# A nanobody against a haloarchaeal helix-turn-helix protein

The target was a helix-turn-helix type 11 domain-containing protein from Haloarculaceae, possibly a single domain of it.

Target sequence: MARRVSVTDDEILEQFEMVDAPVRTAPEMAQELPIGQDGLRRRLKELEGEGRVVSRQVGARSVVWWKASIEASAAPES

Starting nanobody: QVQLQESGGGLVQAGGSLRLSCAASGSIYRINIMGWYRQAPGKEREFVATISRGRTANYADSVKGRFTISRDNAKNTVYLQMNSLKPEDTAVYYCAVWATINDDDDDAYIYWGQGTQVTVSS

Predicted complex (target, then binder):
């Protein structure tokens, strides 16, 4: 009996709470989550569109991600 | 399309040790998480331990310090070293595997082994 298992947004965001690894790549996060690498990239793009994570291209084909800070996401409308 | 082969169960005296193994094979892109659950007669299946592909391990409180989970990613095999066994550890132990079938999966699939009996006599 194989059942589909979906990773939640909270489980993805928890990957950024480790004190020694606040900046992550999709491949390294996919090692910790039950999701494919391309699937994870799509989820990260959605979270970025919602303002919950931020990305930076750090080379021609290298992208790093981190959790949007409360200070950054709570700027002037609070 | 994923087959799990468990081994290592058996009968052991209290205070003894056993090592469980579970090898996964089949149509697999990646095995993200592997682990062990157990079920004693008349009880719900309960979490024992998991280990991620990055080797992050999690344990139930009842087994911390006595059980050690590890994995060999090249062999798609998970191990559970069970030390200081107690009669309360008596159960059928099930291997569980969370695997993706291709790189673009948004989800994984969970697969279960057939179970292996561990019996700890007092």
């Amino acid at each position: 009996m194989a059942r589909r298992v979906s990773v939640t947004d909270d489980e993805i965001l928890e990957q950024f709470e480790m004190v020694d690894a606040p900046v992550r790549t999709a491949p390294e996060m996919a090692q910790e989550l039950p999701i494919g690498q391309d699937g994870l990239r799509r989820r990260l793009k959605e979270l970025e569109g919602e303002g919950r994570v931020v990305s930076r291209q750090v080379g021609a084909r290298s992208v790093v991600w981190w959790k949007a800070s409360i200070e950054a996401s709570a700027a002037p409308e609070s | 399309q994923v087959q799990l082969q468990e081994s290592g169960g058996g009968l052991v005296q209290a205070g003894g040790s056993l090592r469980l193994s579970c090898a996964a094979s089949g149509s697999i892109y990646r095995i993200n998480i592997m682990g062990w659950y157990r079920q004693a007669p008349g009880k719900e299946r309960e979490f024992v331990a998991t280990i991620s592909r990055g080797r992050t391990a999690n344990y139930a409180d009842s087994v911390k310090g006595r059980f050690t989970i590890s994995r060999d990613n090249a062999k798609n095999t998970v191990y559970l070293q069970m030390n200081s066994l107690k009669p309360e550890d008596t159960a059928v132990y099930y291997c569980a595997v969370w695997a993706t079938i291709n790189d673009d999966d948004d989800d994984a699939y969970i697969y279960w082994g057939q179970g292996t009996q561990v019996t700890v006599s007092s």

The site joined the target's N-terminal strand (Ala2 to Val5) to the region from Ala30 to Arg42, where a loop containing Pro34 links helices. The nanobody's CDR3 ran along the strand and reached Arg42, while CDR1 met the loop and CDR2 faced Gln31 and Glu32. Residues are numbered sequentially along each chain, not by an antibody scheme, and all mutations were in the binder. All structures and binding effects described here were computed, and none should be taken as an experimental result.

1. Arginine in place of Gly54, together with tyrosine in place of Asp106, ranked lower than the starting design, which was kept. No reliable binding pose emerged. The binder's Asp106 had formed a salt bridge to target Arg42, which tyrosine cannot do, but neither mutation could be blamed alone.

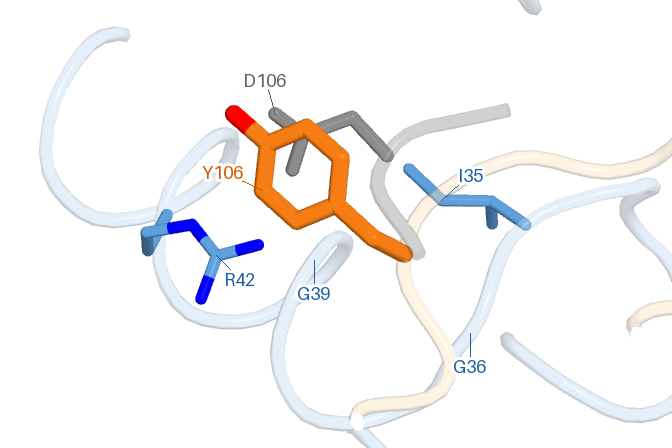
Tyrosine in place of Asp106, overlaid on the earlier pose near target Gly39 and Arg42 (old side chain gray, new orange, target blue). Each close-up shows one of several predicted models, with close polar atoms joined by dashes; the text goes by what most predictions agree on, which may be fewer bonds.

2. Arginine in place of Ile101 was predicted to be beneficial and was carried forward. Neither side chain held a lasting contact with the target, so any effect was probably indirect. Nearby, the binder's Asp104 gained a salt bridge to target Arg42, and its Asp103 a main-chain hydrogen bond to Gly39.

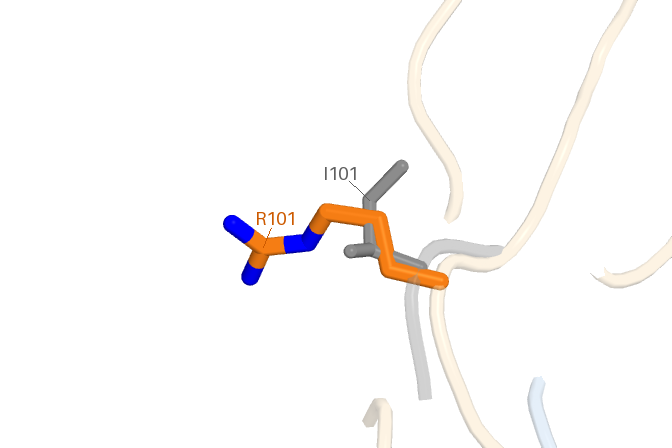
Arginine in place of Ile101, with no target residue near enough to draw.

3. Tryptophan in place of Tyr109 was predicted to be neutral and was not adopted. Tyrosine had rested against target Ala2 and Arg4. The larger ring also reached Arg3, but the extra contact brought no evident advantage.

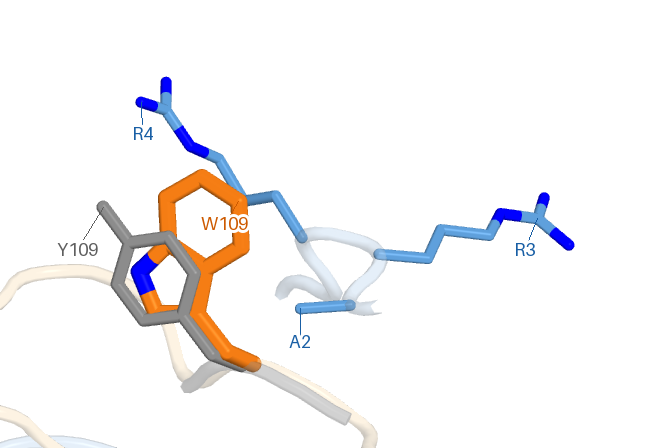
Tryptophan in place of Tyr109, beside target Ala2, Arg3 and Arg4.

4. With threonine in place of Tyr109, predicted binding was stronger, and this became the best design so far. Threonine still touched target Ala2 and Arg4 and added a hydrogen bond to Arg4, while the binder's Asp105 gained a salt bridge to that arginine. Removing the ring may have let CDR3 settle around Arg4, although the binder's Asp107 lost contacts with Val5 and Ser6.

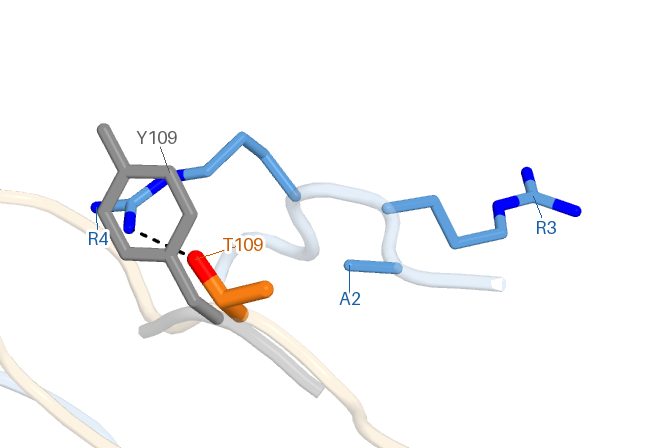
Threonine in place of Tyr109, beside target Ala2, Arg3 and Arg4.

5. Threonine in place of Ile110 made the mutant less likely to bind, by the model, and was discarded. The main-chain hydrogen bond to target Arg3 survived, but contact with target Val5 did not. The smaller, polar side chain was probably a poorer partner for that hydrophobic residue.

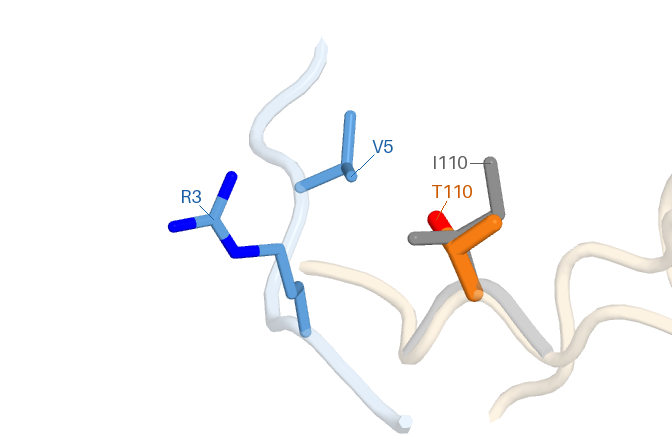
Threonine in place of Ile110, near target Arg3 and Val5.

6. Tyrosine in place of Gly54 ranked lower and was set aside. The ring lay against target Glu28 and Gln31, but glycine's main-chain hydrogen bond to Gln31 disappeared. Glycine may allow a close backbone approach that a bulky residue hinders.

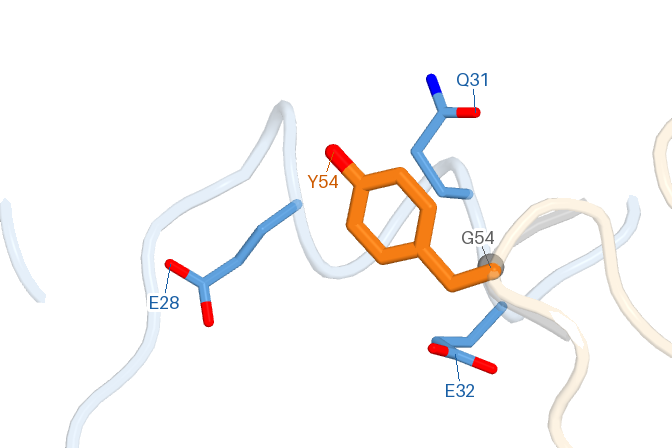
Tyrosine in place of Gly54, near target Glu28, Gln31 and Glu32.

7. Arginine in place of Ser52 was predicted to be deleterious and was not kept. Serine had hydrogen-bonded to target Glu32; arginine bonded to that residue's backbone and formed no salt bridge. The binder's Asn32 also lost hydrogen bonds to the backbone of target Ala30 and Ile35, suggesting that the long side chain disturbed the neighboring fit.

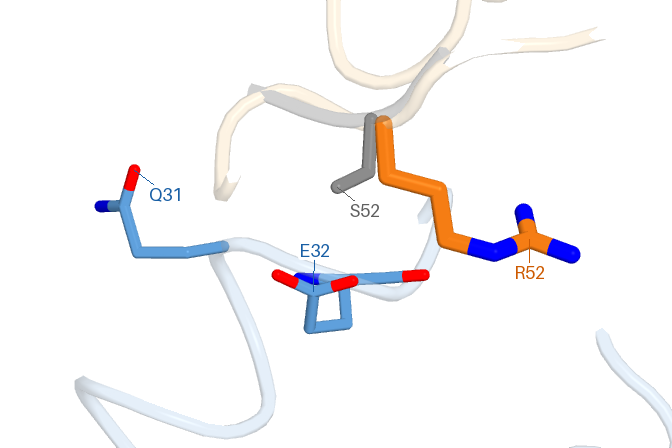
Arginine in place of Ser52, beside target Gln31 and Glu32.

8. Aspartate in place of Ala108 ranked far lower and was dropped. Alanine had paired its backbone with target Val5 and nestled against Pro34, whereas the mutant could not be placed with confidence. This nonpolar spot probably tolerated neither added size nor charge.

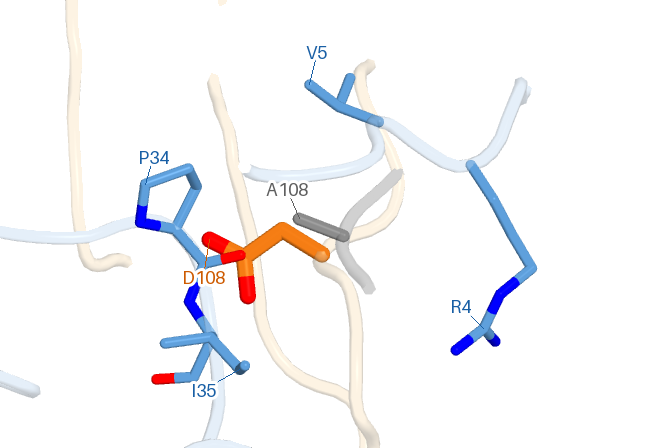
Aspartate in place of Ala108, among target Arg4, Val5, Pro34 and Ile35.

9. Leucine in place of Thr109 left predicted binding about the same, so threonine stayed. Leucine touched target Ala2 and Arg4 without threonine's hydrogen bond. The binder's Asp105 lost its salt bridge to Arg4, while its Trp98 gained contact with Val5. Shedding the aromatic ring at position 109 may therefore have mattered more than any particular polar bond.

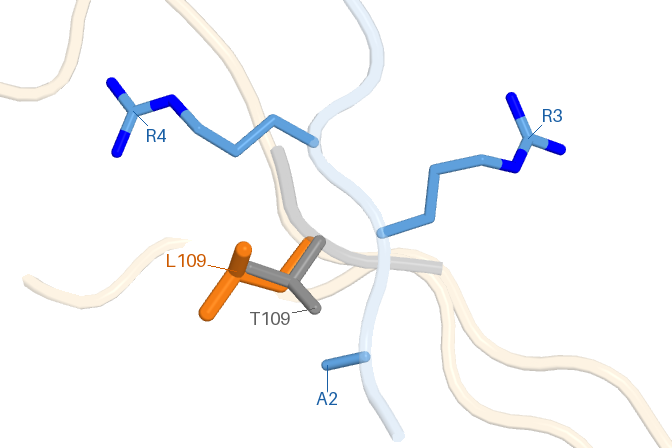
Leucine in place of Thr109, beside target Ala2, Arg3 and Arg4.

10. Lysine in place of Ser52, combined with alanine in place of Thr109, was predicted to be strongly deleterious and was discarded. The original side chains had hydrogen-bonded to target Glu32 and Arg4, respectively, and the mutant had no dependable pose. Crowding at position 52 would fit the arginine result, but the two effects were not separated.

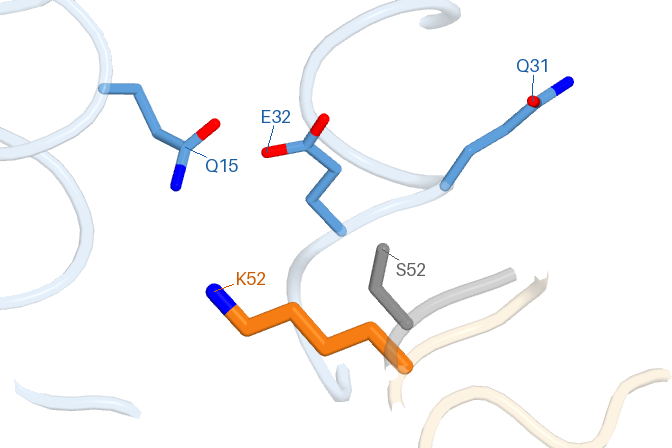
Lysine in place of Ser52, near target Gln15, Gln31 and Glu32.

11. With methionine in place of Ala108, predicted binding was much weaker, and alanine was retained. The model again found no convincing complex. Since an uncharged side chain fared as poorly as aspartate, limited room beside target Val5 and Pro34 was the likeliest explanation.

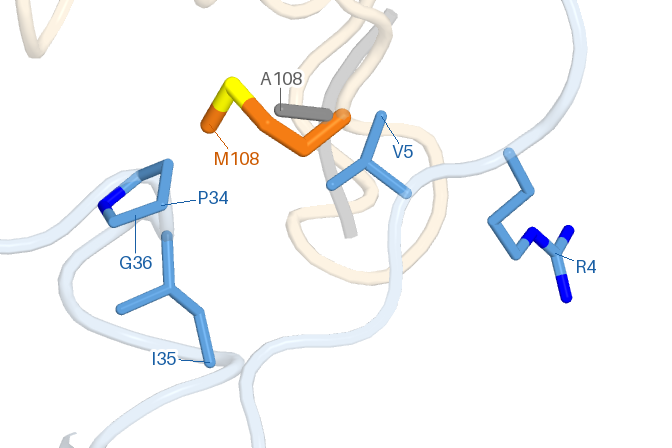
Methionine in place of Ala108, among target Arg4, Val5, Pro34 and Ile35.

12. Tyrosine in place of Thr100 made the mutant far less likely to bind, by the model, and was not adopted. Threonine had sat against target Ile35; with tyrosine, the pose became uncertain. The ring was plausibly too large to fit against this loop.

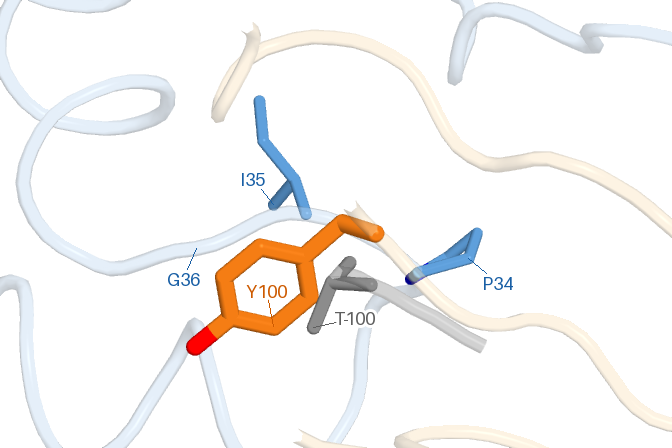
Tyrosine in place of Thr100, near target Pro34, Ile35 and Gly36.

13. Arginine in place of Gly54 and glutamate in place of Asp104 together ranked lower than the best design so far, and neither was kept. Arginine formed a salt bridge to target Glu32 but gave up the main-chain bond to Gln31. Glutamate lost aspartate's salt bridge to target Arg42 and lay against the similarly charged Asp38. Either change could have been responsible.

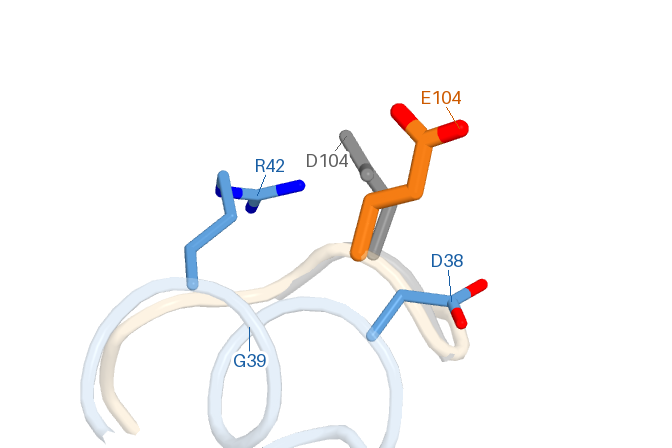
Glutamate in place of Asp104, near target Asp38, Gly39 and Arg42.

14. Aspartate in place of Asn32, with proline in place of Asp106, ranked far lower and was dropped. No trustworthy pose remained. The binder's Asn32 had hydrogen-bonded to the backbone of target Ala30, Leu33 and Ile35, and aspartate lacks its donor group. Proline removed the charge that paired with target Arg42. Their separate costs were unknown.

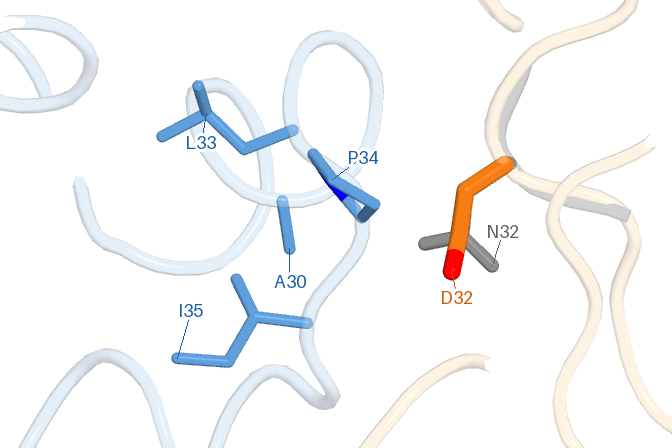
Aspartate in place of Asn32, overlaid on the earlier pose near target Ala30, Leu33, Pro34 and Ile35.

15. Leucine in place of Ile33, paired with glutamate in place of Arg101, gave weaker predicted binding and was set aside. The binder's Ile33 had touched target Pro34, and its Arg101 had by now come to lie against target Arg4. Neither replacement made steady contact, even though glutamate's charge complemented Arg4. The loss could not be assigned to one mutation.

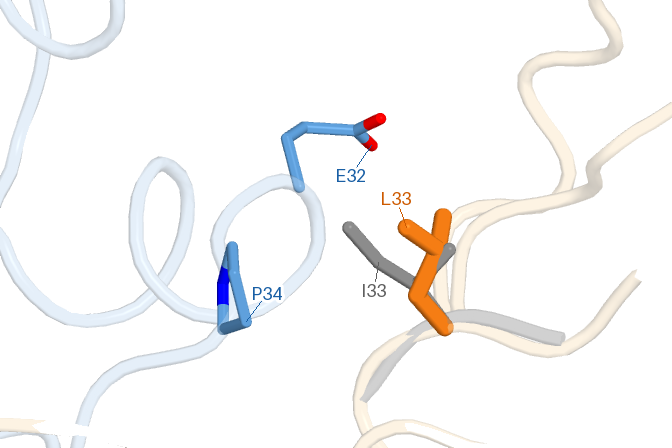
Leucine in place of Ile33, near target Glu32 and Pro34.

16. Glycine in place of Ser52 was predicted to be beneficial and became the best design so far. Serine's hydrogen bond to target Glu32 vanished, and glycine only grazed the surface. However, the binder's Ile33 gained contact with target Glu32 and Leu33, and its Gly54 exchanged a bond to Gln31 for one to Glu32. Removing the side chain apparently made room for its neighbors, consistent with the poor showing of long residues here.

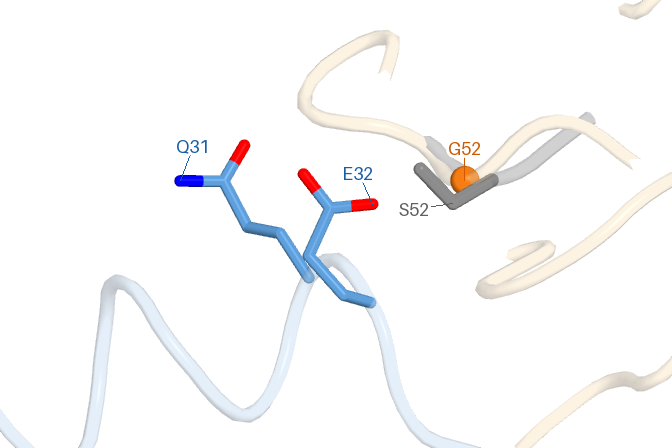
Glycine in place of Ser52, beside target Gln31 and Glu32.

17. Lysine in place of Asn58 ranked about the same and was not carried forward. Asparagine had scarcely reached target Met18, whereas lysine formed a salt bridge to target Glu14. An ion pair at the edge of the site may have been too exposed to water to contribute much.

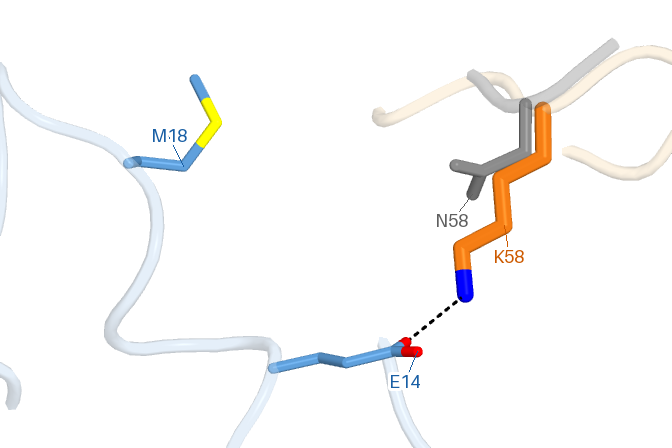
Lysine in place of Asn58, near target Glu14 and Met18.

18. Glutamine in place of Asp107, together with leucine in place of Ile110, ranked higher, and both were kept. Glutamine gave up aspartate's salt bridge to target Arg4 but added contact with Val5 and a hydrogen bond to Ser6. Leucine preserved the main-chain bond to target Arg3 and leaned on Val5, whereas isoleucine had been resting on Arg3. Better coverage of Val5 may explain the gain, though neither mutation was tested alone.

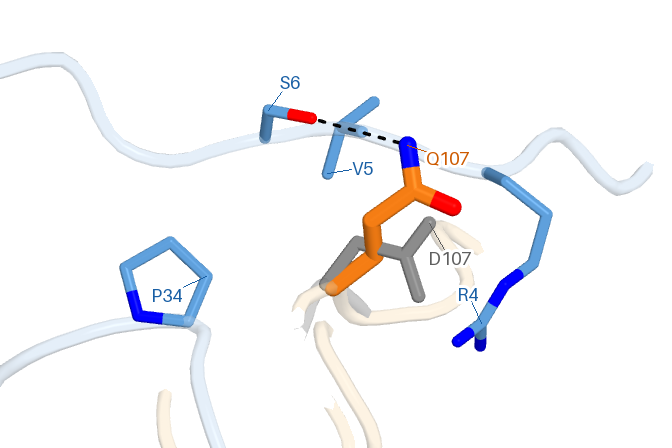
Glutamine in place of Asp107, along target Arg4, Val5 and Ser6, with Pro34 nearby.

This last mutant was the best design overall. It carried Gly52, Arg101, Gln107, Thr109 and Leu110, had a confidently modelled interface and ranked far higher than the start.

Final nanobody: QVQLQESGGGLVQAGGSLRLSCAASGSIYRINIMGWYRQAPGKEREFVATIGRGRTANYADSVKGRFTISRDNAKNTVYLQMNSLKPEDTAVYYCAVWATRNDDDDQATLYWGQGTQVTVSS

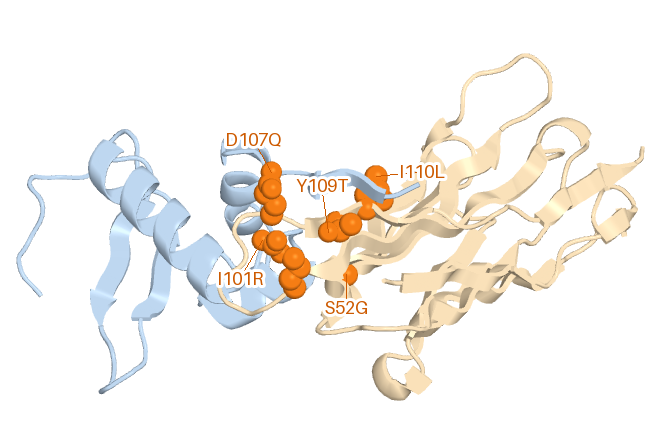
The final complex, with the target pale blue, the binder pale orange and side chains that differ from the start as orange spheres.

The predictions favored a binder whose CDR3 backbone paired with target Arg3 and Val5. Along that strand they preferred a small alanine at binder position 108, threonine or leucine over an aromatic ring at 109, and a hydrophobic side chain at 110, with Leu110 favored in combination with Gln107. Arginine was preferred to isoleucine at 101, for reasons the contacts left unclear.

At the target's loop, the modelled interface relied on the binder's Asn32 for hydrogen bonds to the backbone, and on its Ile33, Trp98 and compact Thr100 for packing around Pro34 and Ile35. Aspartates at binder positions 104 to 106 met target Arg42 and Arg4, and glycines at 52 and 54 suited the surface at Gln31 and Glu32. The predictions argued against bulk at binder positions 52, 54, 100 and 108, and against assuming that a new salt bridge would improve a design.